The binder covers a largely hydrophobic surface of a PemK/MazF family toxin from Actinomycetes, part of a type II toxin-antitoxin system. Exposed strands form the floor of this site, with helices and loops around it. The binder is a 67-residue minibinder made of two helices joined by a loop.

Target sequence: MPRYGEIWTVGHPADPEILPRVPHLVISGDLYNDAGLGAIVVEIDPNQLRAPELHQPIPGLGTAMLDRLAWYPQNWLREHVGELPDERHDEITRLVRNLIGNA

Starting binder: SEERERITRRFIKRMREIYREFQEVEEEVEKNGATEETRKRIEELLQEGAEAVTEYLRQLQKAEQQQ

Computed backbone of the complex, before any changes:
Amino acid sequence: MPRYGEIWTVGHPADPEILPRVPHLVISGDLYNDAGLGAIVVEIDPNQLRAPELHQPIPGLGTAMLDRLAWYPQNWLREHVGELPDERHDEITRLVRNLIGNA
Amino acid sequence: SEERERITRRFIKRMREIYREFQEVEEEVEKNGATEETRKRIEELLQEGAEAVTEYLRQLQKAEQQQ
């Protein structure tokens, strides 16, 4: 089961043309993740190097695009490729929440 | 909090509906392979999921701002 802060490649299990297998950061919490349906994720862009507050560097993998929210079924999380360090969890959560609504 | 849990349970109920539709399309893809129709349906379901996520997060933020 995916956990907040885990980084997985995402792709369709049988058809590579439906979604590229690129890294995504899991930002959904345990309550939702344990339901076994899907995960709320943000895309990690390996080519984006600019880092305004919406774009957070993930060393070795690229830049987490906090404004590119998505949802995928859990079986589309193909390969575990990393984890967000624990000390960054509160700030990343705060930034994602600030993108939603009028903040 | 109790309000946060209520919002999350409503979201999970919506996502179960979307997930069931995904399972139907996935069964068709496994049986017959991906087609233009099934790829388009998958894109629609991903969009529905993303919209539900956005609304869920918006509701959570509103609940926090009222406290």

Every structure and outcome here is a computed prediction, untested by experiment. Each step changes the best design so far and is compared with it. Swapped residues are always the binder's, and target residues are identified as such.

## Step 1: Both helices

The swaps are Thr8 to Leu, Glu26 to Ser, Glu36 to Ala and Gln61 to Asp. On the target, Thr8 touches Leu31, Glu26 hydrogen-bonds to Trp76 and Gln61 grazes the C-terminal end; Glu36 has no steady partner. How is the bound state affected?

Result: It is predicted to be stabilised, and all four swaps are kept. Leu8 meets target Tyr32, Asp61 meets target Ile100 and Gly101, and binder Gln23 gains a hydrogen bond to target Asn75. Greasier contact at position 8 may help, but no swap is isolated.

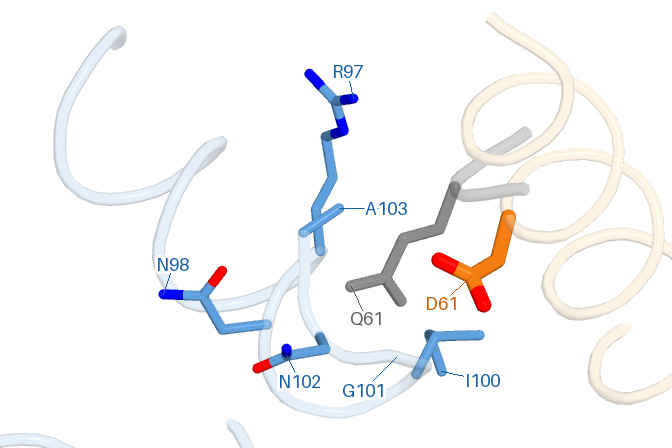
Gln61 to Asp near target Arg97, Ile100 and Gly101, with the old side chain gray, the new one orange and target residues blue. Only one of the repeated predictions is pictured each time, with dashes for its possible hydrogen bonds; the text follows the consensus of the predictions, so the two can differ.

## Step 2: Charges on the second helix

Next come Arg39 to Phe, Ile42 to Val and Glu64 to Met. Arg39 forms salt bridges with target Asp15 and Glu17, and Glu64 with target Arg97. Ile42 touches target His12, Ile18 and Trp76. What happens to affinity?

Result: Predicted affinity falls sharply, and the swaps are dropped. Phe39 still reaches target Glu17 and Ile18, but the salt bridges vanish. Hydrophobic contact probably cannot replace the charge pairing.

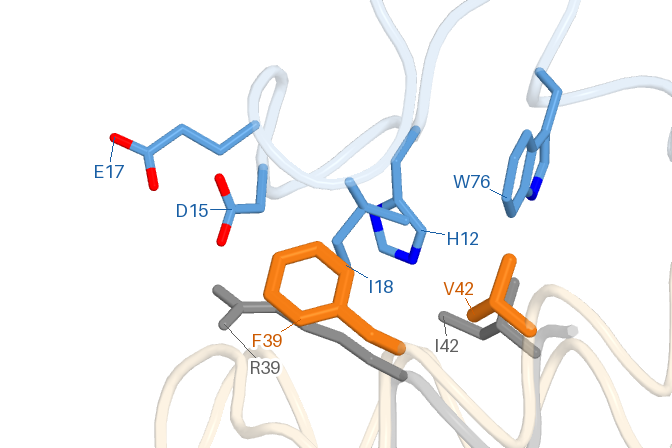
Arg39 to Phe and Ile42 to Val near target Asp15, Glu17, Ile18 and Trp76.

## Step 3: Smaller side chains

This step tries Phe11 to Leu, Ser26 to Gly and Leu57 to Val. Phe11 spans target Tyr32 and Ile40, Ser26 brushes the target's His12 loop, and Leu57 touches target Ile100. Has binding improved over the best design so far?

Result: No, predicted binding declines greatly, so nothing is kept. Leu11 loses target Ile40, suggesting that the ring's reach matters. Glycine may also loosen the helix.

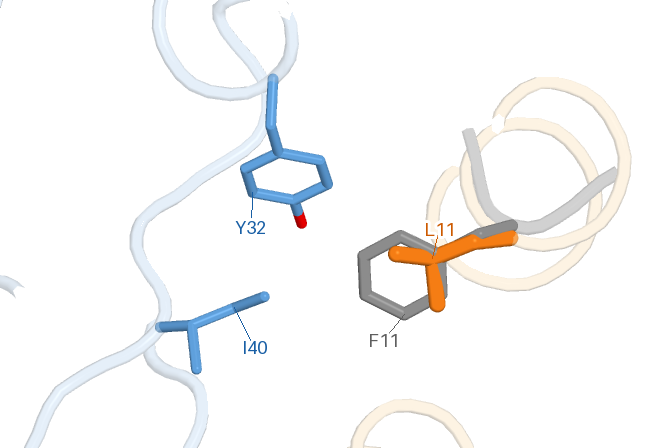
Phe11 to Leu beside target Tyr32 and Ile40.

## Step 4: Larger rings

Take Leu8 to Ile, Tyr19 to Trp and Leu46 to Phe. On the target, Leu8 touches Tyr32, Tyr19 touches Leu37 and Pro73, and Leu46 touches Tyr72 and Trp76. Does this improve binding?

Result: No, predicted binding is far worse, and the set is rejected. The binder cannot be placed reliably, leaving no contacts to interpret. Crowding by the larger rings is one possibility.

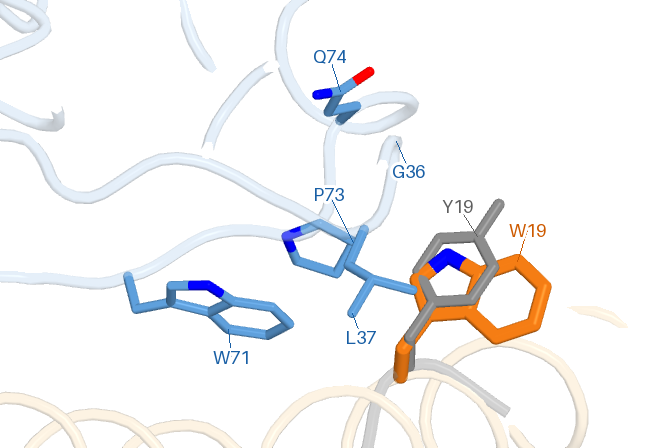
Tyr19 to Trp near target Leu37, Trp71 and Pro73.

## Step 5: Glutamines and a lysine

The swaps are Met15 to Gln, Glu30 to Gln, Arg39 to Gln and Glu64 to Lys. Met15 lies against target Tyr32 and Trp71, Glu30 skims target Ala14, and Arg39 and Glu64 hold their salt bridges. What becomes of the bound state?

Result: It is strongly destabilised in the prediction, and the swaps are discarded. Gln15 hydrogen-bonds to target Trp71 but leaves Tyr32, while Gln39 and Lys64 have no steady partners. As in step 2, the lost salt bridges are a likely cost.

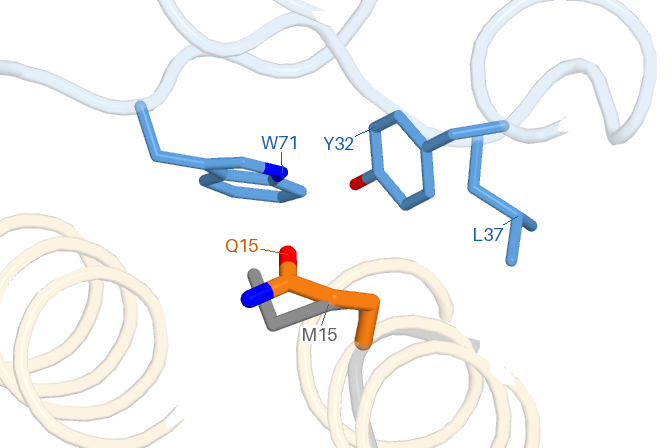
Met15 to Gln beside target Tyr32, Leu37 and Trp71.

## Step 6: Along the hydrophobic face

Consider Ile12 to Ala, Tyr19 to Pro, Phe22 to Leu and Leu57 to Phe. On the target, Ile12 touches Tyr32, Tyr19 touches Leu37 and Pro73, Phe22 covers Trp71, Pro73 and Trp76, and Leu57 meets Ile100. What does this do to affinity?

Result: It greatly lowers predicted affinity, and none is kept. No dependable bound arrangement emerges. Proline may distort the helix at a contact point, and alanine offers little surface.

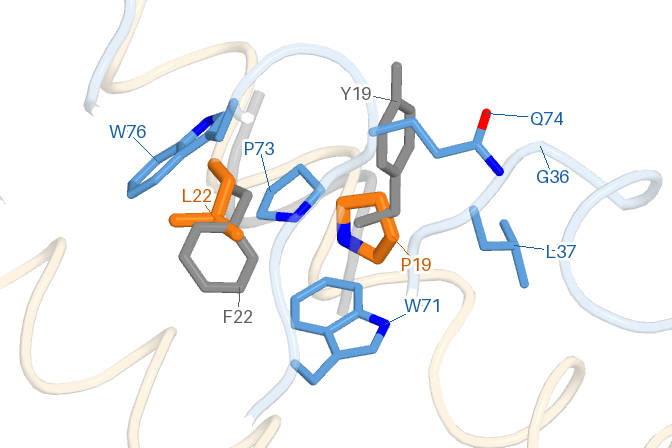
Phe22 to Leu and Tyr19 to Pro near target Leu37, Trp71, Pro73 and Trp76.

## Step 7: Away from the contacts

Now Arg9 goes to Tyr, Ala50 to Lys and Thr54 to Ile. None of the old residues steadily touches the target. Does this version outdo the best design so far?

Result: Yes, predicted binding improves, and all three carry forward. Lys50 just reaches target Leu69, and the others remain out of contact. The contacts do not explain the gain.

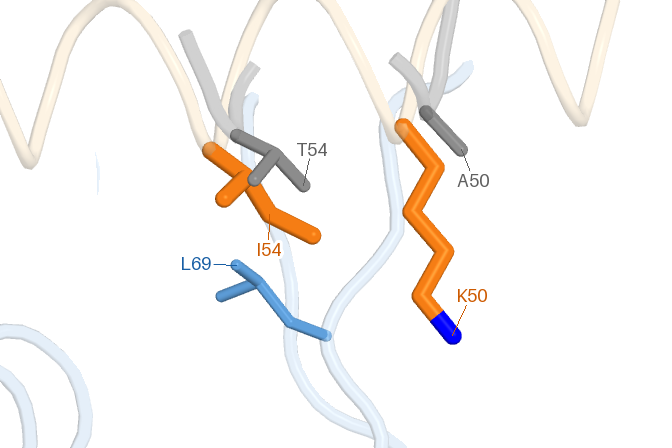
Ala50 to Lys and Thr54 to Ile near target Leu69.

## Step 8: The first helix

The swaps are Ile12 to Thr, Tyr19 to Phe and Phe22 to Leu. Ile12 touches target Tyr32, while the two rings together cover target Leu37, Trp71, Pro73 and Trp76. Is binding better?

Result: No, it is predicted to be worse, and the set is dropped. Phe19 and Leu22 retain their partners, but Thr12 only grazes the target, and binder Gln23 loses its hydrogen bond. Weaker packing at 12 or the missing hydroxyl at 19 could be responsible.

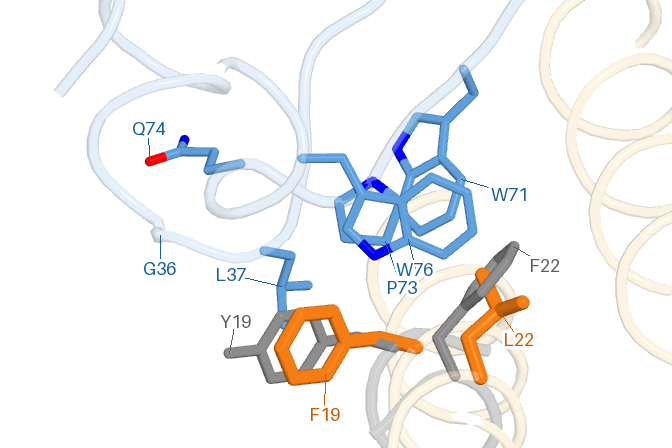
Tyr19 to Phe and Phe22 to Leu against target Leu37, Trp71, Pro73 and Trp76.

## Step 9: Around the turn

Try Ser26 to Tyr, Val29 to Trp, Ala34 to His and Gly49 to Trp. Ser26 now hydrogen-bonds to target His12, Val29 and Ala34 meet the target's Ala14–Asp15 stretch, and Gly49 skims target Trp71. How does the bound state respond?

Result: A large destabilisation is predicted, so the swaps are rejected. The binder's position becomes uncertain. There is probably too little room for so many rings.

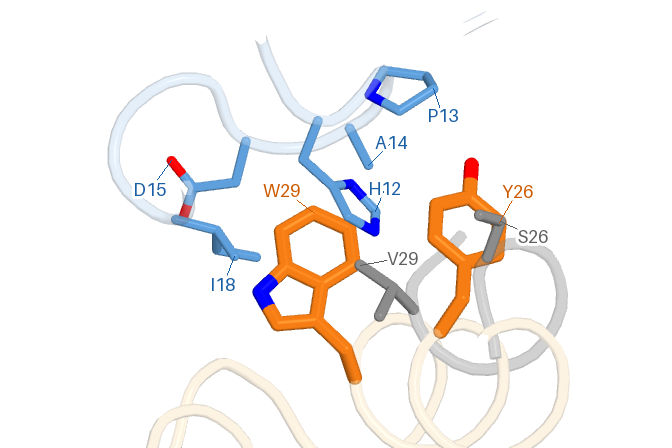
Val29 to Trp and Ser26 to Tyr near target His12, Ala14, Asp15 and Ile18.

## Step 10: A charge and a hydroxyl

The pair is Arg4 to Glu and Phe22 to Tyr. Arg4 sits near the like-charged target Arg97, and Phe22 covers target Trp71, Pro73 and Trp76. Which way does affinity move?

Result: Predicted affinity falls, and neither is kept. Glu4 finds no partner. Tyr22 hydrogen-bonds to target Asn75 and Trp76 but leaves Trp71, and binder Gln23 loses its bond to target Asn75. The hydroxyl may displace existing contacts.

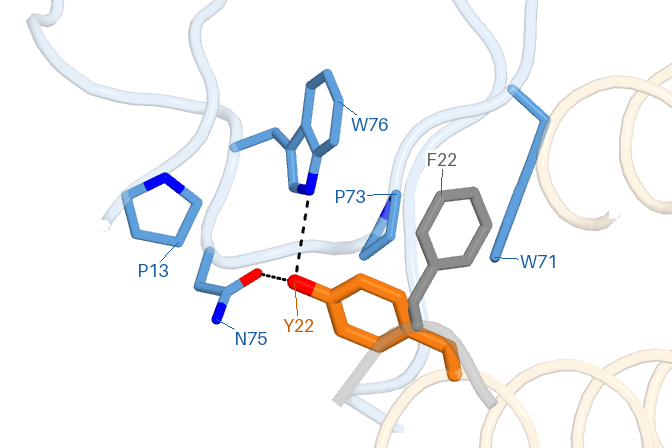
Phe22 to Tyr near target Trp71, Pro73, Asn75 and Trp76.

## Step 11: Adjacent positions

Here Phe22 goes to Val and Gln23 to Met. Phe22 covers the same patch, and Gln23 hydrogen-bonds to target Asn75. Is this an advance on the best design so far?

Result: No, predicted binding is on a par, and the swaps are set aside. Val22 retains target Pro73 and Trp76, and Met23 touches target Pro73. Neither the ring nor the hydrogen bond appears essential.

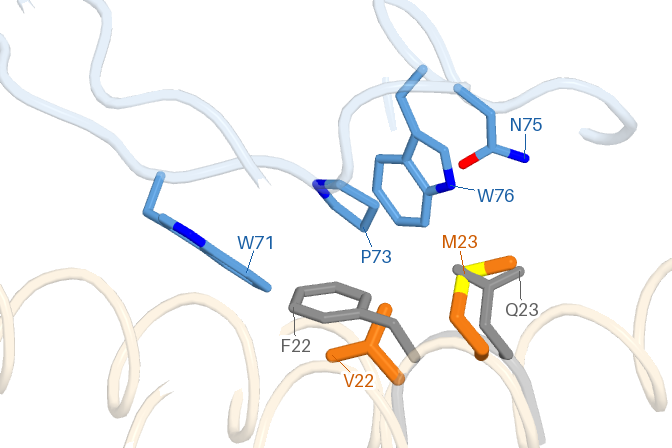
Phe22 to Val and Gln23 to Met near target Pro73, Asn75 and Trp76.

## Step 12: A proline and an alanine

The swaps are Glu17 to Pro and Val53 to Ala. Binder Glu17 has no steady target contact, while Val53 touches target Ile40, Leu69 and Trp71. Do they improve binding?

Result: Yes, predicted binding improves, and both are kept. Pro17 stays out of contact and Ala53 touches only target Ile40, which binder Leu57 now reaches too. A smaller residue may let the helix settle against the strands, though proline could also contribute by reshaping the binder.

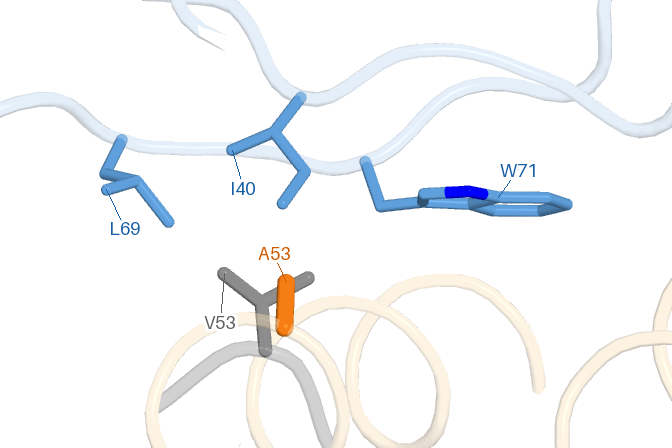
Val53 to Ala beside target Ile40, Leu69 and Trp71.

## Step 13: Facing the strands

Next are Leu8 to Met, Gly49 to Lys and Ala53 to Phe. On the target, Leu8 touches Leu31 and Tyr32, Gly49 skims Trp71 and Ala53 meets Ile40. What is the effect on the bound state?

Result: It is predicted to be much less stable, and nothing is kept. Lys49 hydrogen-bonds to the backbone of target Trp71 and Phe53 spreads across the strands, but binder Phe11 loses target Ile40. The added bulk probably wedges the helices out of position.

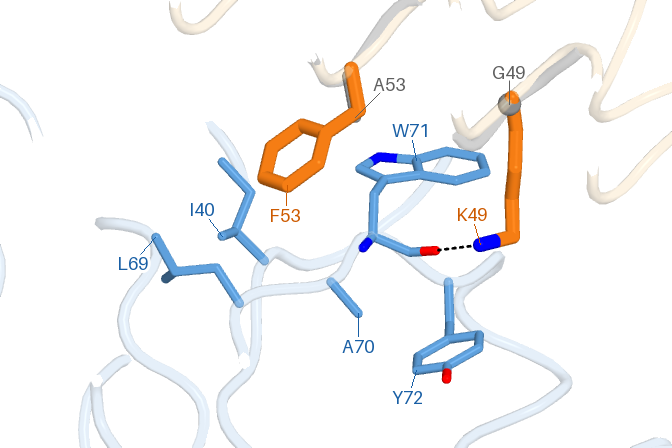
Ala53 to Phe and Gly49 to Lys near target Ile40, Leu69 and Trp71, with the old binder laid onto the new pose.

## Step 14: Branched side chains

This step combines Phe22 to Val, Ile42 to Leu and Leu57 to Ile. On the target, Phe22 covers Trp71, Pro73 and Trp76, Ile42 touches Trp76, and Leu57 spans Ile40 and Ile100. What happens to affinity?

Result: Predicted affinity rises, and all three carry forward. Leu42 shifts to target Ile18, Ile57 retains its partners, and binder Tyr19 and Leu46 reach target Trp71. Val22 may make room for them, though it brought no gain alongside Met23 in step 11.

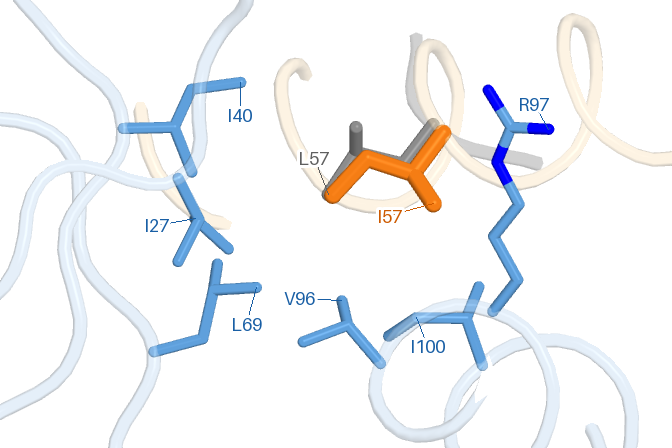
Leu57 to Ile near target Ile40, Val96 and Ile100.

## Step 15: Threonine, histidine and isoleucine

The swaps are Leu8 to Thr, Tyr19 to His and Val29 to Ile. On the target, Leu8 touches Leu31 and Tyr32, Tyr19 covers Leu37, Trp71 and Pro73, and Val29 meets His12 and Ile18. Does this beat the best design so far?

Result: No, predicted binding is about level, so the design stays unchanged. Thr8 retains its partners and Ile29 loses target His12. His19 adds a hydrogen bond to the backbone of target Leu37, perhaps offsetting its smaller ring.

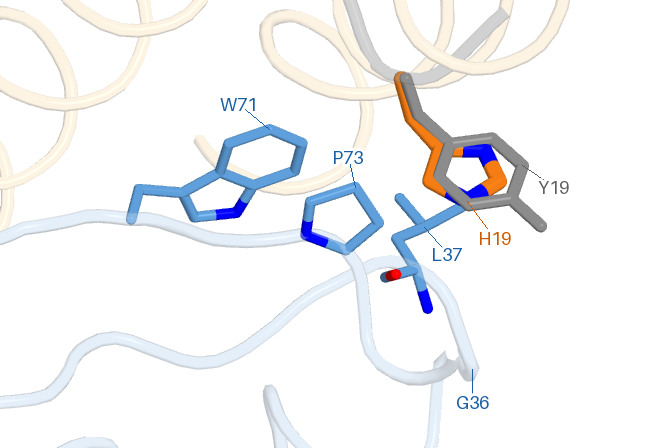
Tyr19 to His beside target Leu37, Trp71 and Pro73.

## Step 16: Histidine with arginine

Tyr19 to His now comes with Gln23 to Arg. Tyr19 covers the same patch, and Gln23 hydrogen-bonds to target Asn75. Does binding improve?

Result: No, the predicted effect is roughly neutral, and neither is kept. His19 again bonds to target Leu37, while Arg23 only brushes target Asn75. Both positions seem to allow some variation.

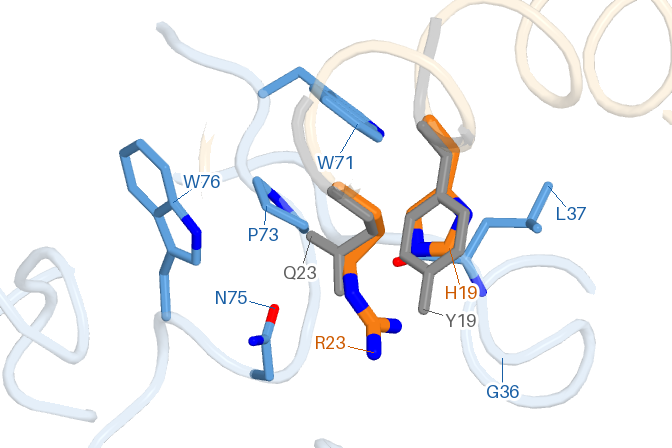
Tyr19 to His and Gln23 to Arg near target Leu37, Pro73 and Asn75.

## Step 17: A leucine and two acids

Consider Val22 to Leu, Glu30 to Asp and Leu60 to Glu. Val22 touches target Pro73 and Trp76, while Glu30 and Leu60 graze target Ala14 and Arg97 respectively. How does the bound state fare?

Result: Its predicted stability is essentially unaltered, and the swaps are left out. Glu60 forms a salt bridge with target Arg97, and Leu22 trades target Trp76 for Trp71. Binder Glu64 already pairs with that arginine, so another acid may add little.

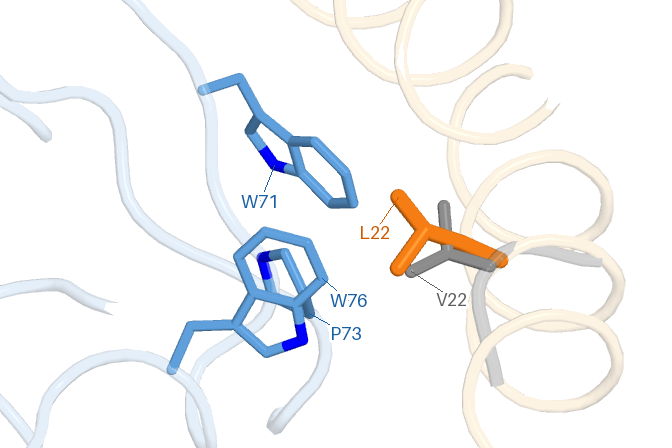
Val22 to Leu beside target Trp71, Pro73 and Trp76.

## Step 18: Tyrosine, isoleucine and methionine

The swaps are Arg16 to Tyr, Ala53 to Ile and Ile57 to Met. On the target, Arg16 skims Leu37, Ala53 touches Ile40, and Ile57 spans Ile40 and Ile100. What do they do to affinity?

Result: Predicted affinity drops, and they are rejected. Tyr16 lies against target Leu37, Ile53 adds target Trp71, and Met57 exchanges target Ile40 for Val96. Bulk at 53 is again a suspect, in line with steps 12 and 13.

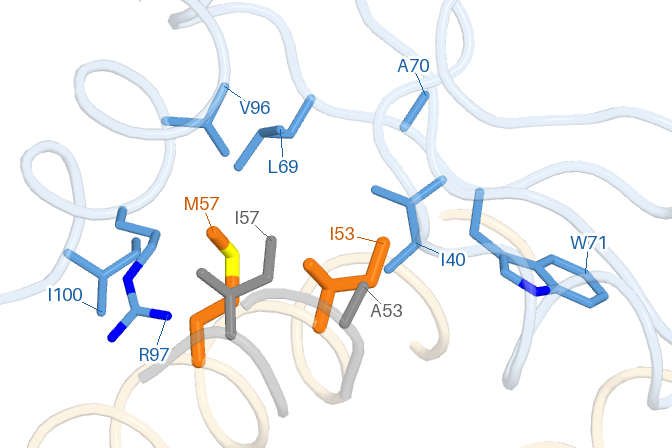
Ile57 to Met and Ala53 to Ile near target Ile40, Trp71, Val96 and Ile100.

## What this target wants

The best design overall comes from step 14 and includes the swaps of steps 1, 7 and 12. It is predicted to bind far better than the start, with a confidently modelled interface.

Final binder: SEERERILYRFIKRMRPIYREVQEVSEEVEKNGATAETRKRLEELLQEGKEAAIEYIRQLDKAEQQQ

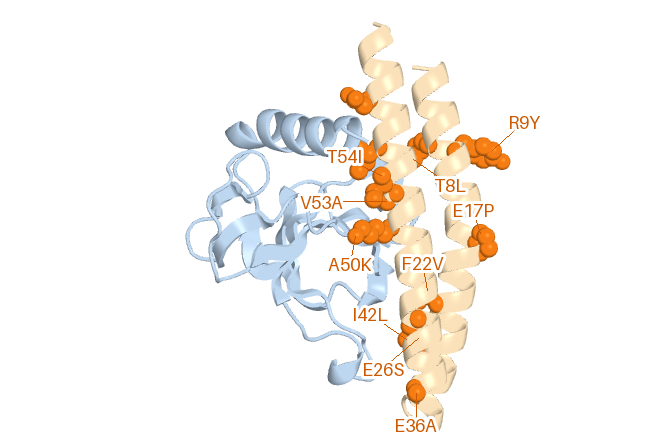
The final complex, with the target pale blue, the binder pale orange and side chains that differ from the start as orange spheres.

The predictions favor a closely fitted hydrophobic face. Binder Leu8, Phe11 and Ile12 surround target Tyr32, while binder Met15, Tyr19, Val22 and Leu46 cover the target patch of Trp71, Pro73 and Trp76. Position 19 suits a modest ring with a polar group, either Tyr or His, and 22 needs only a medium aliphatic side chain. Binder Leu42 and Ile57 supply branched side chains for target Ile18 and Ile100 respectively.

At the edges, the predictions favor keeping binder Arg39 opposite target Asp15 and Glu17, and binder Glu64 opposite target Arg97. Facing the strands, they favor small residues: Gly49 and Ala53.

They argue against removing those salt bridges, shrinking Phe11 or Ile12, placing Trp or Pro at 19, and crowding the turn with rings. Because swaps came in groups, these preferences remain inferences, but extra contacts alone do not reliably raise predicted affinity.